A nanobody against a Glycomyces DUF222 domain-containing protein

The target was a DUF222 domain-containing protein from Glycomyces, with this sequence: MDEVTDGRIAAAFRPVLELTEECERLGAVLERLEDAADPAGIAEREAAGERFASLNEEICRSTAAALKSLGLWQGAAMIDAGLAIPNEVWEDLVVRYPPFPPAVPDLELRPRRSWRA

The starting nanobody, numbered sequentially along its chain, was: QVQLVESGGGLVQAGGSLRLSCAASGNLFGLYRMGWYRQTPGSQRELVATIHYNFFGGAGNTNYVDSVKGRFTISGDNAKNTVYLQMSSLKPEDTAVYYCNLRKRGFRSAAEYDYWGQGTQVTVSS

Predicted starting complex, target first:
């Protein structure tokens, strides 16, 4: 019976993190093009918007796959159930858990536990 | 549907400070931008400041119109679902109705949405 180790967790979520990095790069592109008025800029914004939407879904699917690989079937099933909700229904849902992303803590503010000390 | 409610406007002397608040509610999953615009009678609304958020990161880039750089700061408070505009060193030229704006993209679609608050009056007397 395989134990869930820090190494297994990191390996399972590596693809999720890579997709998230791409999503951040694409968000920056969309920010830059937000007010584009020329045909080329508008077309680039539309293409980036379609890719961004596809990436968000891909991140969810990759997260569910990571959870399944670690034996966390209930969490994966909840993501799969959420993905089954049609987009037009999704936009009408009342979401009360925070609409803004939480502030990312600066992990360097806490002393790292010394490995040997 | 997203709803926006502004507060914090009022009358203040030149050189003074005010803090505007914009409370957002509804589905904000996805990439979104919040901003403040201002308008005087007979003029178009003008951008004052924006802050971009993405679903997976913290507070994003801020941008300001030149006339308010160094005096105004836009920020967010995750716990209160609120964005603030801290206005300092106020001038009579800053007198306007200030509007909160939110532009968002759908999470799994390329749809774009625009939402506006009701506006809050800021009056700076000499």
């Amino acid at each position: 019976m395989d134990e869930v180790t820090d190494g297994r967790i990191a390996a399972a979520f590596r693809p999720v993190l890579e997709l998230t990095e791409e999503c951040e790069r694409l968000g920056a592109v969309l920010e830059r093009l937000e007010d584009a008025a020329d045909p080329a800029g508008i077309a680039e914004r539309e293409a980036a918007g379609e890719r961004f939407a596809s990436l968000n879904e891909e991140i969810c699917r990759s997260t569910a796959a990571a959870l399944k690989s670690l034996g966390l079937w209930q969490g994966a099933a909840m993501i799969d159930a959420g993905l089954a909700i049609p987009n037009e229904v999704w936009e009408d849902l009342v979401v009360r858990y925070p609409p803004f992303p939480p502030a990312v803590p600066d992990l360097e503010l806490r002393p790292r536990r010394s490995w040997r000390a | 549907q997203v709803q926006l409610v502004e507060s914090g406007g009022g009358l203040v002397q030149a050189g003074g400070s005010l803090r505007l608040s914009c409370a957002a509610s509804g589905n904000l999953f996805g990439l979104y931008r919040m901003g403040w615009y201002r308008q005087t009678p007979g003029s178009q609304r003008e951008l004052v400041a924006t802050i971009h958020y993405n679903f997976f990161g913290g507070a994003g880039n801020t941008n300001y119109v030149d006339s308010v750089k160094g005096r105004f700061t836009i920020s967010g408070d995750n716990a209160k679902n609120t964005v603030y505009l801290q206005m300092s060193s106020l001038k009579p030229e800053d007198t306007a109705v200030y509007y909160c704006n939110l532009r968002k993209r759908g999470f799994r679609s390329a749809a774009e949405y625009d939402y506006w608050g009701q506006g809050t009056q800021v009056t700076v007397s000499s």

All structures and changes in binding described here were computed, not measured.

The first mutant was N27L/R108N. In the starting design, which served as the template, CDR1 residue N27 hydrogen-bonded to the backbone of target W90. R108, in CDR3, lay against target E57, L83 and N87 and hydrogen-bonded to N87 and the backbone of L83 and I85. Swapped into the template, the pair was predicted to impair binding severely. No reliable complex emerged. Leucine has no side-chain hydrogen bonds to offer and asparagine lacks the reach of arginine, so either could have been responsible.

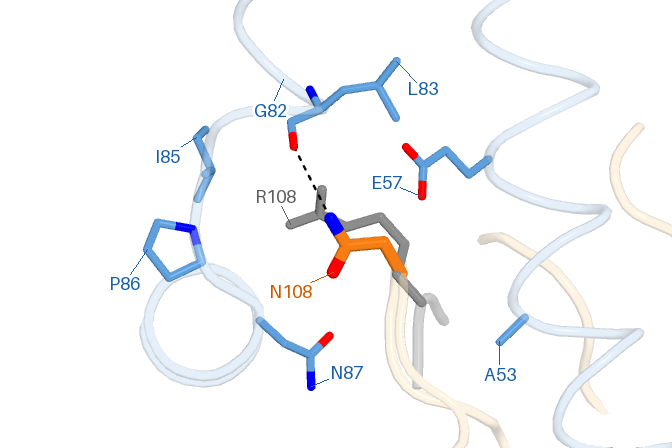
R108N beside target E57, L83, I85 and N87, with the old side chain gray, the new one orange and target residues blue. These views use one predicted model apiece and draw its polar contacts as dashes; some don't hold up in repeat predictions, and the text doesn't count them.

R105V/R108Y replaced two CDR3 arginines: R108 again, and R105, which touched target L30 and sat near the like charge of target R45. One would expect this mutant to bind much more weakly than the template. It could not be placed with confidence. Any relief of repulsion at 105 was apparently outweighed by the loss of long, flexible side chains.

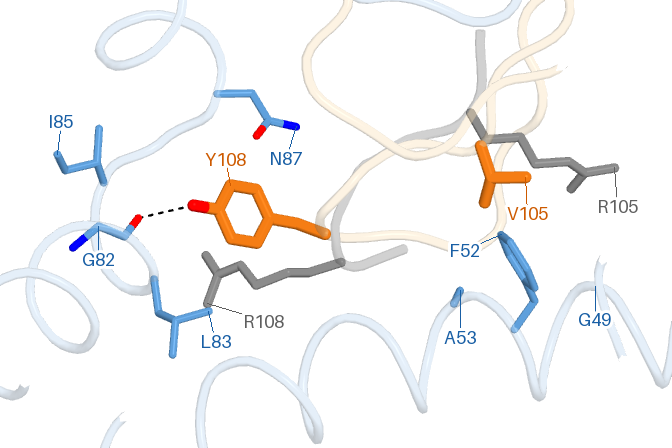
R108Y and R105V near target G49, F52, L83 and N87.

G26K/L31H altered CDR1, where G26 grazed target V95 and L31 rested on target L30 and F52. Compared with the template, the mutant showed a loss of predicted affinity. K26 gained a salt bridge to target D92 and packed on V95, while H31 kept the leucine's partners and added target G27. However, the binder shifted, breaking the bond from its N27 to target W90 and those from its R33 and H52 to target E34. The new contacts seemingly did not repay the old.

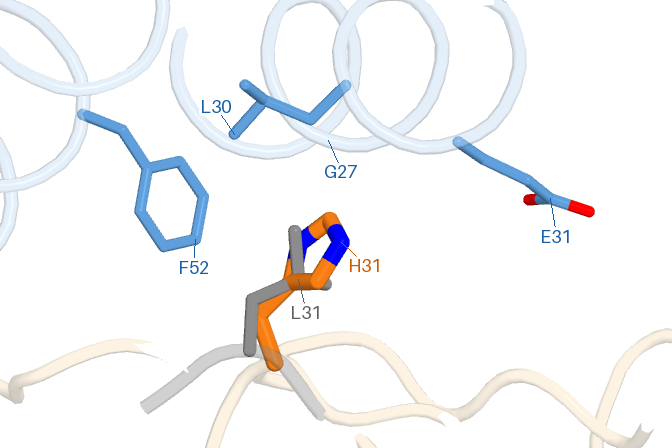
L31H among target G27, L30, E31 and F52.

N27D/F29L/G106T/S109H spanned two loops. Besides the N27 bond, it affected F29, which lay on target W90 and V95, and G106 and S109, which brushed target E91 and target A53 and N87, respectively. These changes were predicted to weaken binding greatly, and no dependable pose was found. Aspartate cannot donate a hydrogen bond as asparagine does, and the larger CDR3 residues may have crowded the interface.

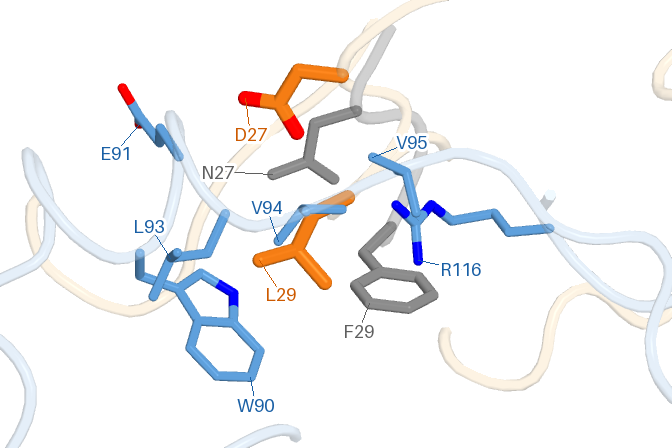
N27D and F29L near target W90, E91 and V95.

In Y32M/N54T/F55G/K104P, the original Y32 (CDR1) and F55 (CDR2) had no stable partners, N54 skimmed target E24, and K104 formed a salt bridge with target E91. The mutant was expected to bind far less tightly than the template. Its position on the target was unresolved. Proline removed the charge pair and, like the new glycine, may have altered the shape of its loop.

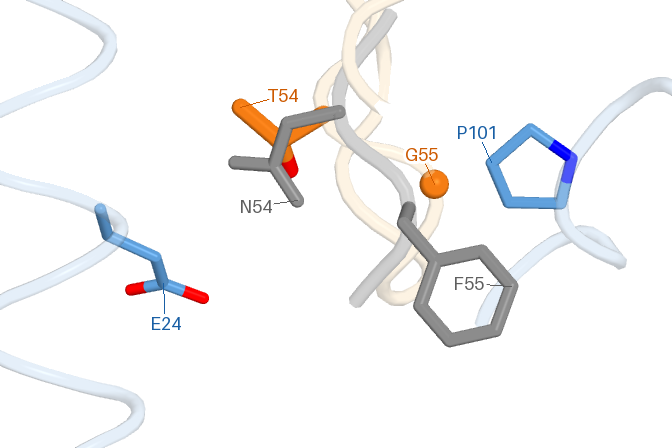
N54T and F55G near target E24 and P101, with the mutant laid onto the template's pose.

L31S/Y32F/R103H/F107K revisited L31 and Y32 and changed two CDR3 residues. R103 paired with target E34, while F107 packed on target N56 and C60 and hydrogen-bonded to N56 through its backbone. The binder carrying these changes showed a large loss of computed affinity, with no credible pose. Exchanging two hydrophobic contact residues for polar ones was a plausible cause.

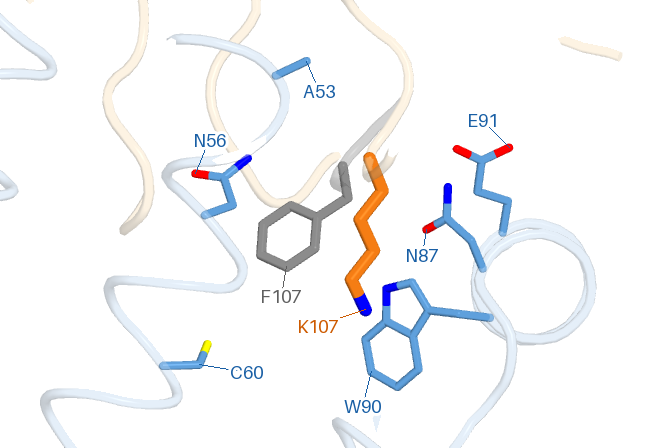
F107K among target N56, C60, W90 and E91.

F29W/N54D/F55Y/R103K touched all three loops. F29 had lain on target W90 and V95, N54 had just reached target E24, F55 had lacked a steady partner, and R103 had paired with target E34. Introduced into the template, the changes boosted predicted binding. In a shifted pose, W29 packed on target N56 and W90, and Y55 packed on target C23 and F52 and hydrogen-bonded to N56. D54 held no steady contact, K103 hardly reached E34, and binder L31 left target L30 and F52. The two new aromatics probably offset these losses, although no change was tested alone. This mutant became the template.

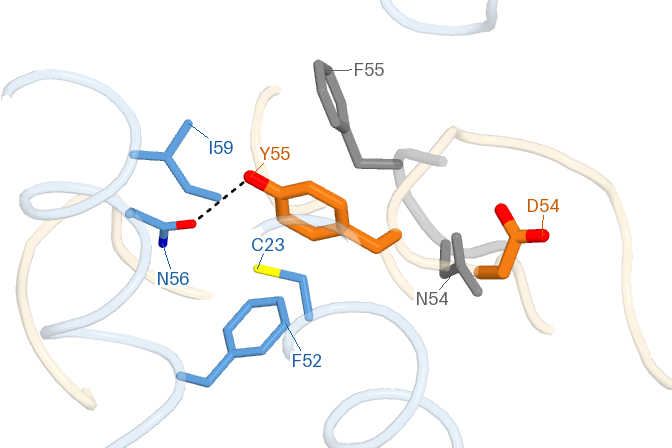
F55Y and N54D with target C23, F52, N56 and I59, the old binder laid onto the new pose.

Y55R/R105K/F107L/S109I changed the new tyrosine and the lightly engaged S109, along with R105, now on target L30 and F52, and F107, now on target N56, C60 and W90. One would expect much weaker binding than with the template. No convincing complex formed in the model, perhaps because two rings that fitted against the target's helices were removed together.

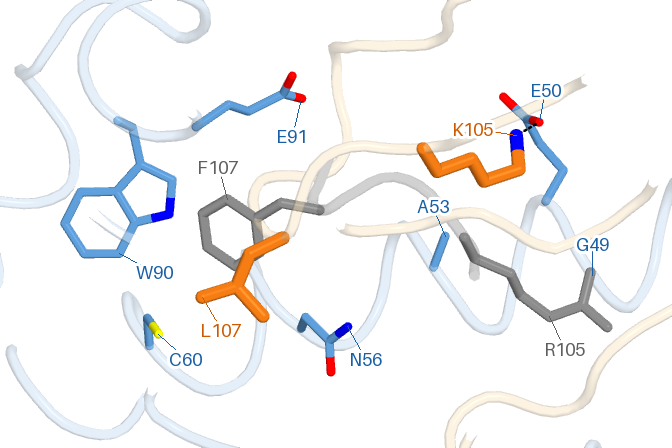
F107L and R105K near target G49, N56, C60 and W90.

H52L/F56M/R108V/A110G involved CDR2 and CDR3. H52 touched target E31 and hydrogen-bonded to E34, F56 lay on target T20 and E24, R108 held its network around target N87, and A110 met target E50. Relative to the template, predicted affinity fell sharply, and the pose was undetermined. Leucine and valine could not have reproduced the side-chain hydrogen bonds they displaced.

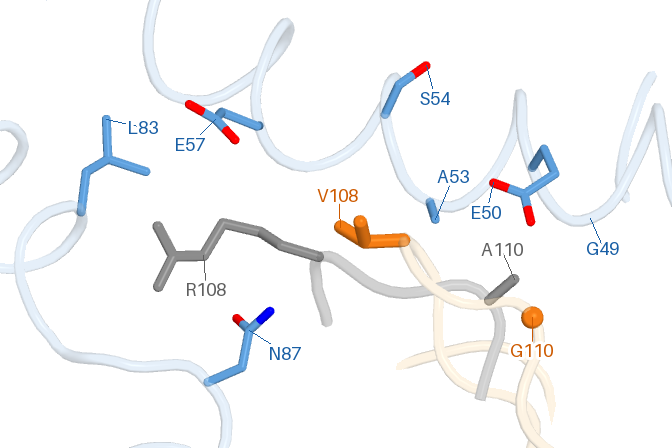
R108V and A110G near target E50, E57, L83 and N87, with the mutant laid onto the template's pose.

R105K/G106Q changed neighbors in CDR3, the arginine on target L30 and F52 and the glycine that skirted target N56 and E91. Placed in the template, the pair greatly impaired modelled binding, leaving no trustworthy pose. Lysine preserved the charge, which suggested that arginine's shape mattered or that position 106 had little room for a side chain.

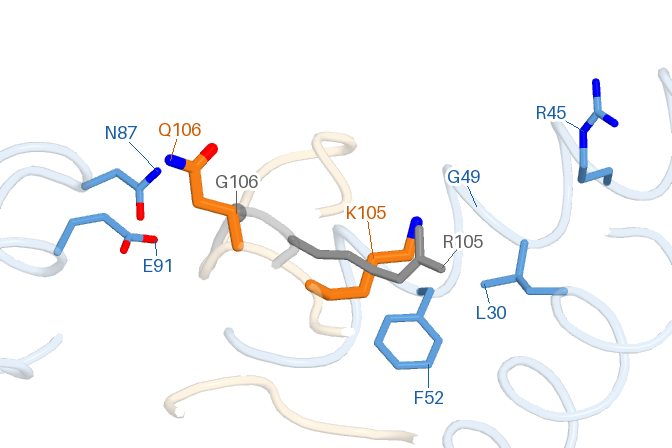
R105K and G106Q near target L30, R45, F52 and E91.

F56Y/G58N lay within CDR2, where F56 packed on target T20 and E24 and G58 lightly touched target P101. The mutant was expected to bind more tightly than the template. Y56 kept only the E24 contact, N58 found no steady partner, and binder H52 stopped packing on target E34 but kept its hydrogen bond. The contacts did not explain the gain, though a hydroxyl may suit this acidic surface. Both changes were carried into the template.

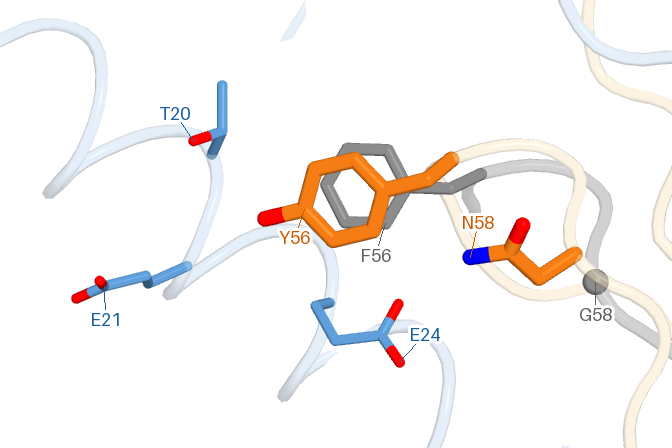
F56Y and G58N near target T20, E21 and E24.

H52R/Y56F/R105Y/E112L restored the phenylalanine at 56 and replaced H52, bonded to target E34, R105, on target L30 and F52, and the CDR3 residue E112, paired with target R45. Against the template, this binder showed a steep loss of predicted affinity. R52 formed a salt bridge with target E31, F56 met target L17 and T20, and Y105 added target G49. But L112 had no partner, and binder Y55 lost target F52 and its bond to N56. The added packing apparently could not replace the lost polar links.

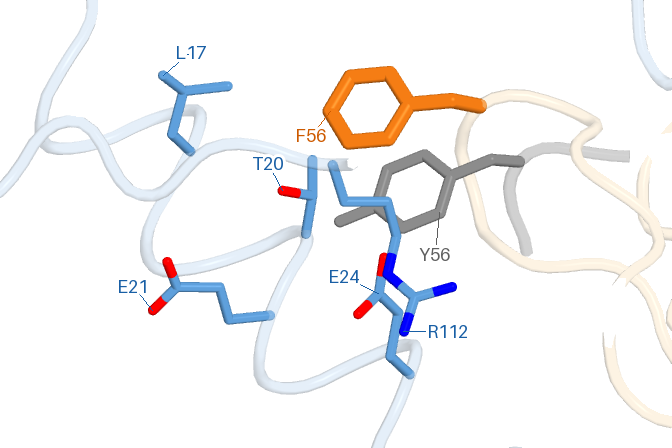
Y56F beside target L17, T20, E21 and E24.

N27Y/Y32R/Y53R/E112N changed N27, on target W90 and V95, Y32, at the fringe of target E34 and R45, the CDR2 residue Y53, on target F100, and E112, paired with R45. In the template, these changes were predicted to damage binding badly. Y27 hydrogen-bonded to W90 and R32 paired with E34, but R53 and N112 made no lasting contacts. The binder moved, and its R33 and H52 lost their bonds to E34, suggesting that R32 had merely displaced the existing partners.

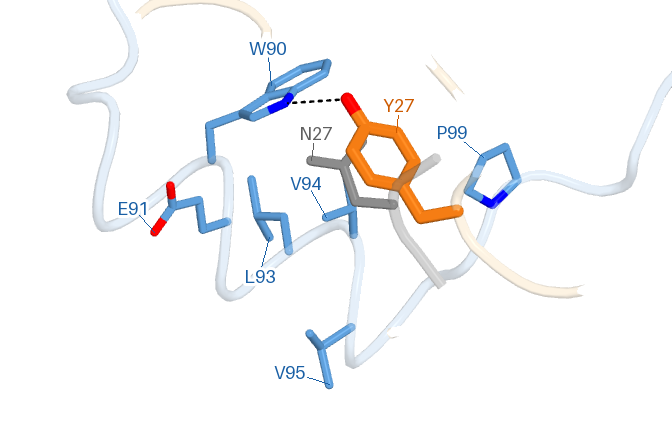
N27Y near target W90, V94 and V95.

H52L/Y53W/Y55T/Y113F replaced H52 at target E31 and E34, Y53 on target F100, and the CDR3 residue Y113 on target E91. It also changed Y55, which by now contacted target T20, C23, E24, F52 and I59 and bonded to N56. One would expect far weaker binding than with the template, and no clear pose emerged. Threonine was probably too small for the tyrosine's site, and leucine again removed the bond to E34.

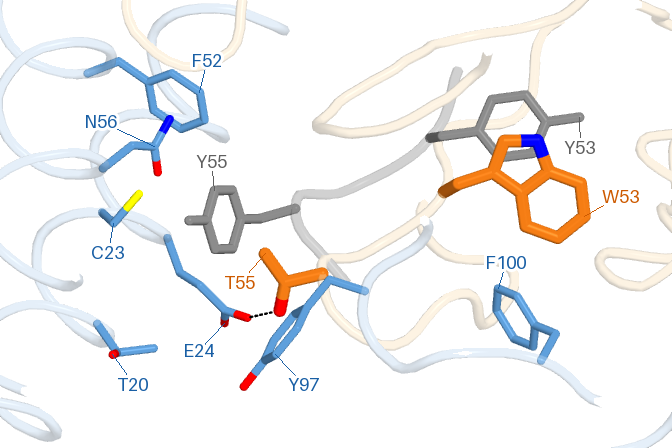
Y55T and Y53W near target C23, F52, N56 and F100.

Y32K/G106L/R108Y/E112Q combined changes at the marginal contacts Y32 and G106 with changes at R108, bonded around target N87, and E112, paired with target R45. The mutant showed much lower computed affinity than the template and could not be positioned reliably. This matched every earlier replacement of R108, although each had come with other changes.

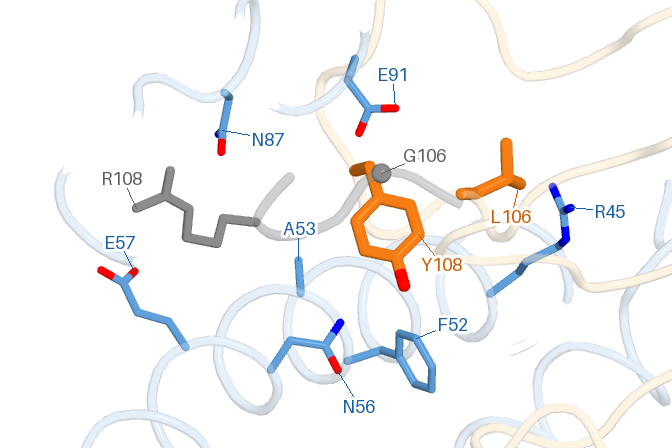
R108Y and G106L near target N56, E57, N87 and E91, with the mutant laid onto the template's pose.

In G26L/G106S/F107I/Y113R, the two glycines had grazed target V95 and target N56 and E91, respectively. F107 had packed on target N56, C60 and W90, and Y113 on E91. Swapped into the template, the changes strongly impaired predicted binding. S106 gained a hydrogen bond to E91, but I107 retained only N56, R113 scarcely reached E91, and L26 had no partner. The pose shifted and binder N27 lost target W90 and V95. Isoleucine probably could not span the surface that the ring had covered.

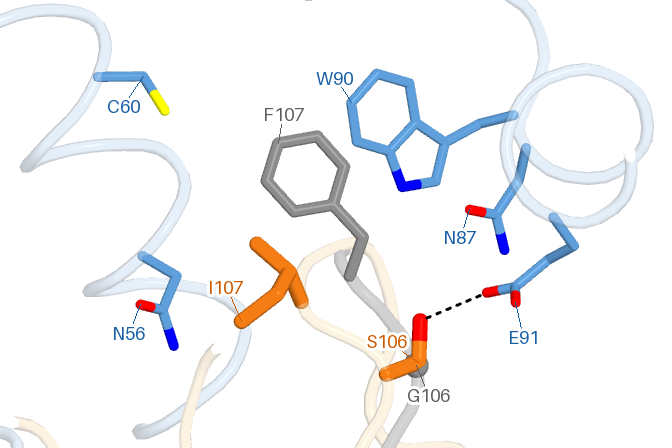
F107I and G106S near target N56, C60, W90 and E91.

L31N/R105N put asparagine in place of L31, now on target F100, and R105, on target L30 and F52. The mutant was expected to bind much more weakly than the template. Both asparagines touched F52 in a shifted pose. New hydrogen bonds appeared elsewhere, but binder N27 left target W90 and V95, and binder W29 left target N56. Short polar side chains seemed a poor match for these hydrophobic partners.

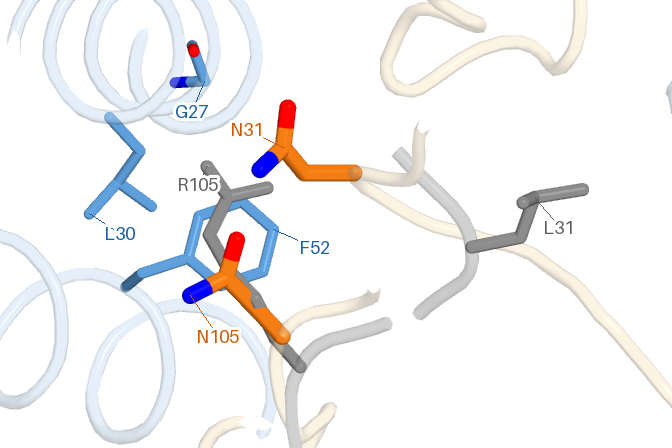
L31N and R105N near target G27, L30 and F52, with the old binder laid onto the new pose.

The best design was therefore F29W/N54D/F55Y/F56Y/G58N/R103K. It was predicted to bind far better than the starting nanobody, with moderate confidence in the modelled interface. Its sequence was: QVQLVESGGGLVQAGGSLRLSCAASGNLWGLYRMGWYRQTPGSQRELVATIHYDYYGNAGNTNYVDSVKGRFTISGDNAKNTVYLQMSSLKPEDTAVYYCNLKKRGFRSAAEYDYWGQGTQVTVSS

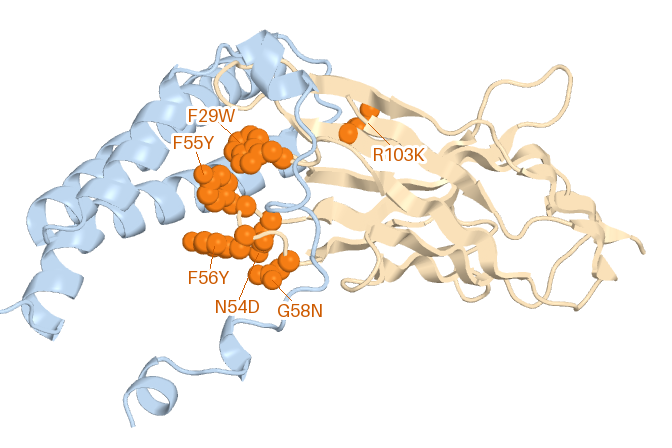
The final complex, with the target pale blue, the binder pale orange and side chains that differ from the start as orange spheres.

Because changes always came in groups, the preferences at single positions remained inferences. The predictions favored aromatic binder residues against the target's helices: W29 on N56 and W90, Y55 among C23, F52, N56 and I59, Y56 on E24, and F107 on N56, C60 and W90. They also favored binder L31 and Y53 on target F100, and the long R105 across target L30 and F52.

Around this packing, the favored polar contacts joined binder R108 to target N87 and the nearby backbone, binder N27 to the backbone of target W90, and binder R33 and H52 to target E34. Binder K104 and E112 supplied opposite charges for target E91 and R45. The predictions argued against shortening R105 or R108, removing the rings at 55 or 107, enlarging G106, neutralizing E112, or gaining a new salt bridge at the cost of established hydrogen bonds.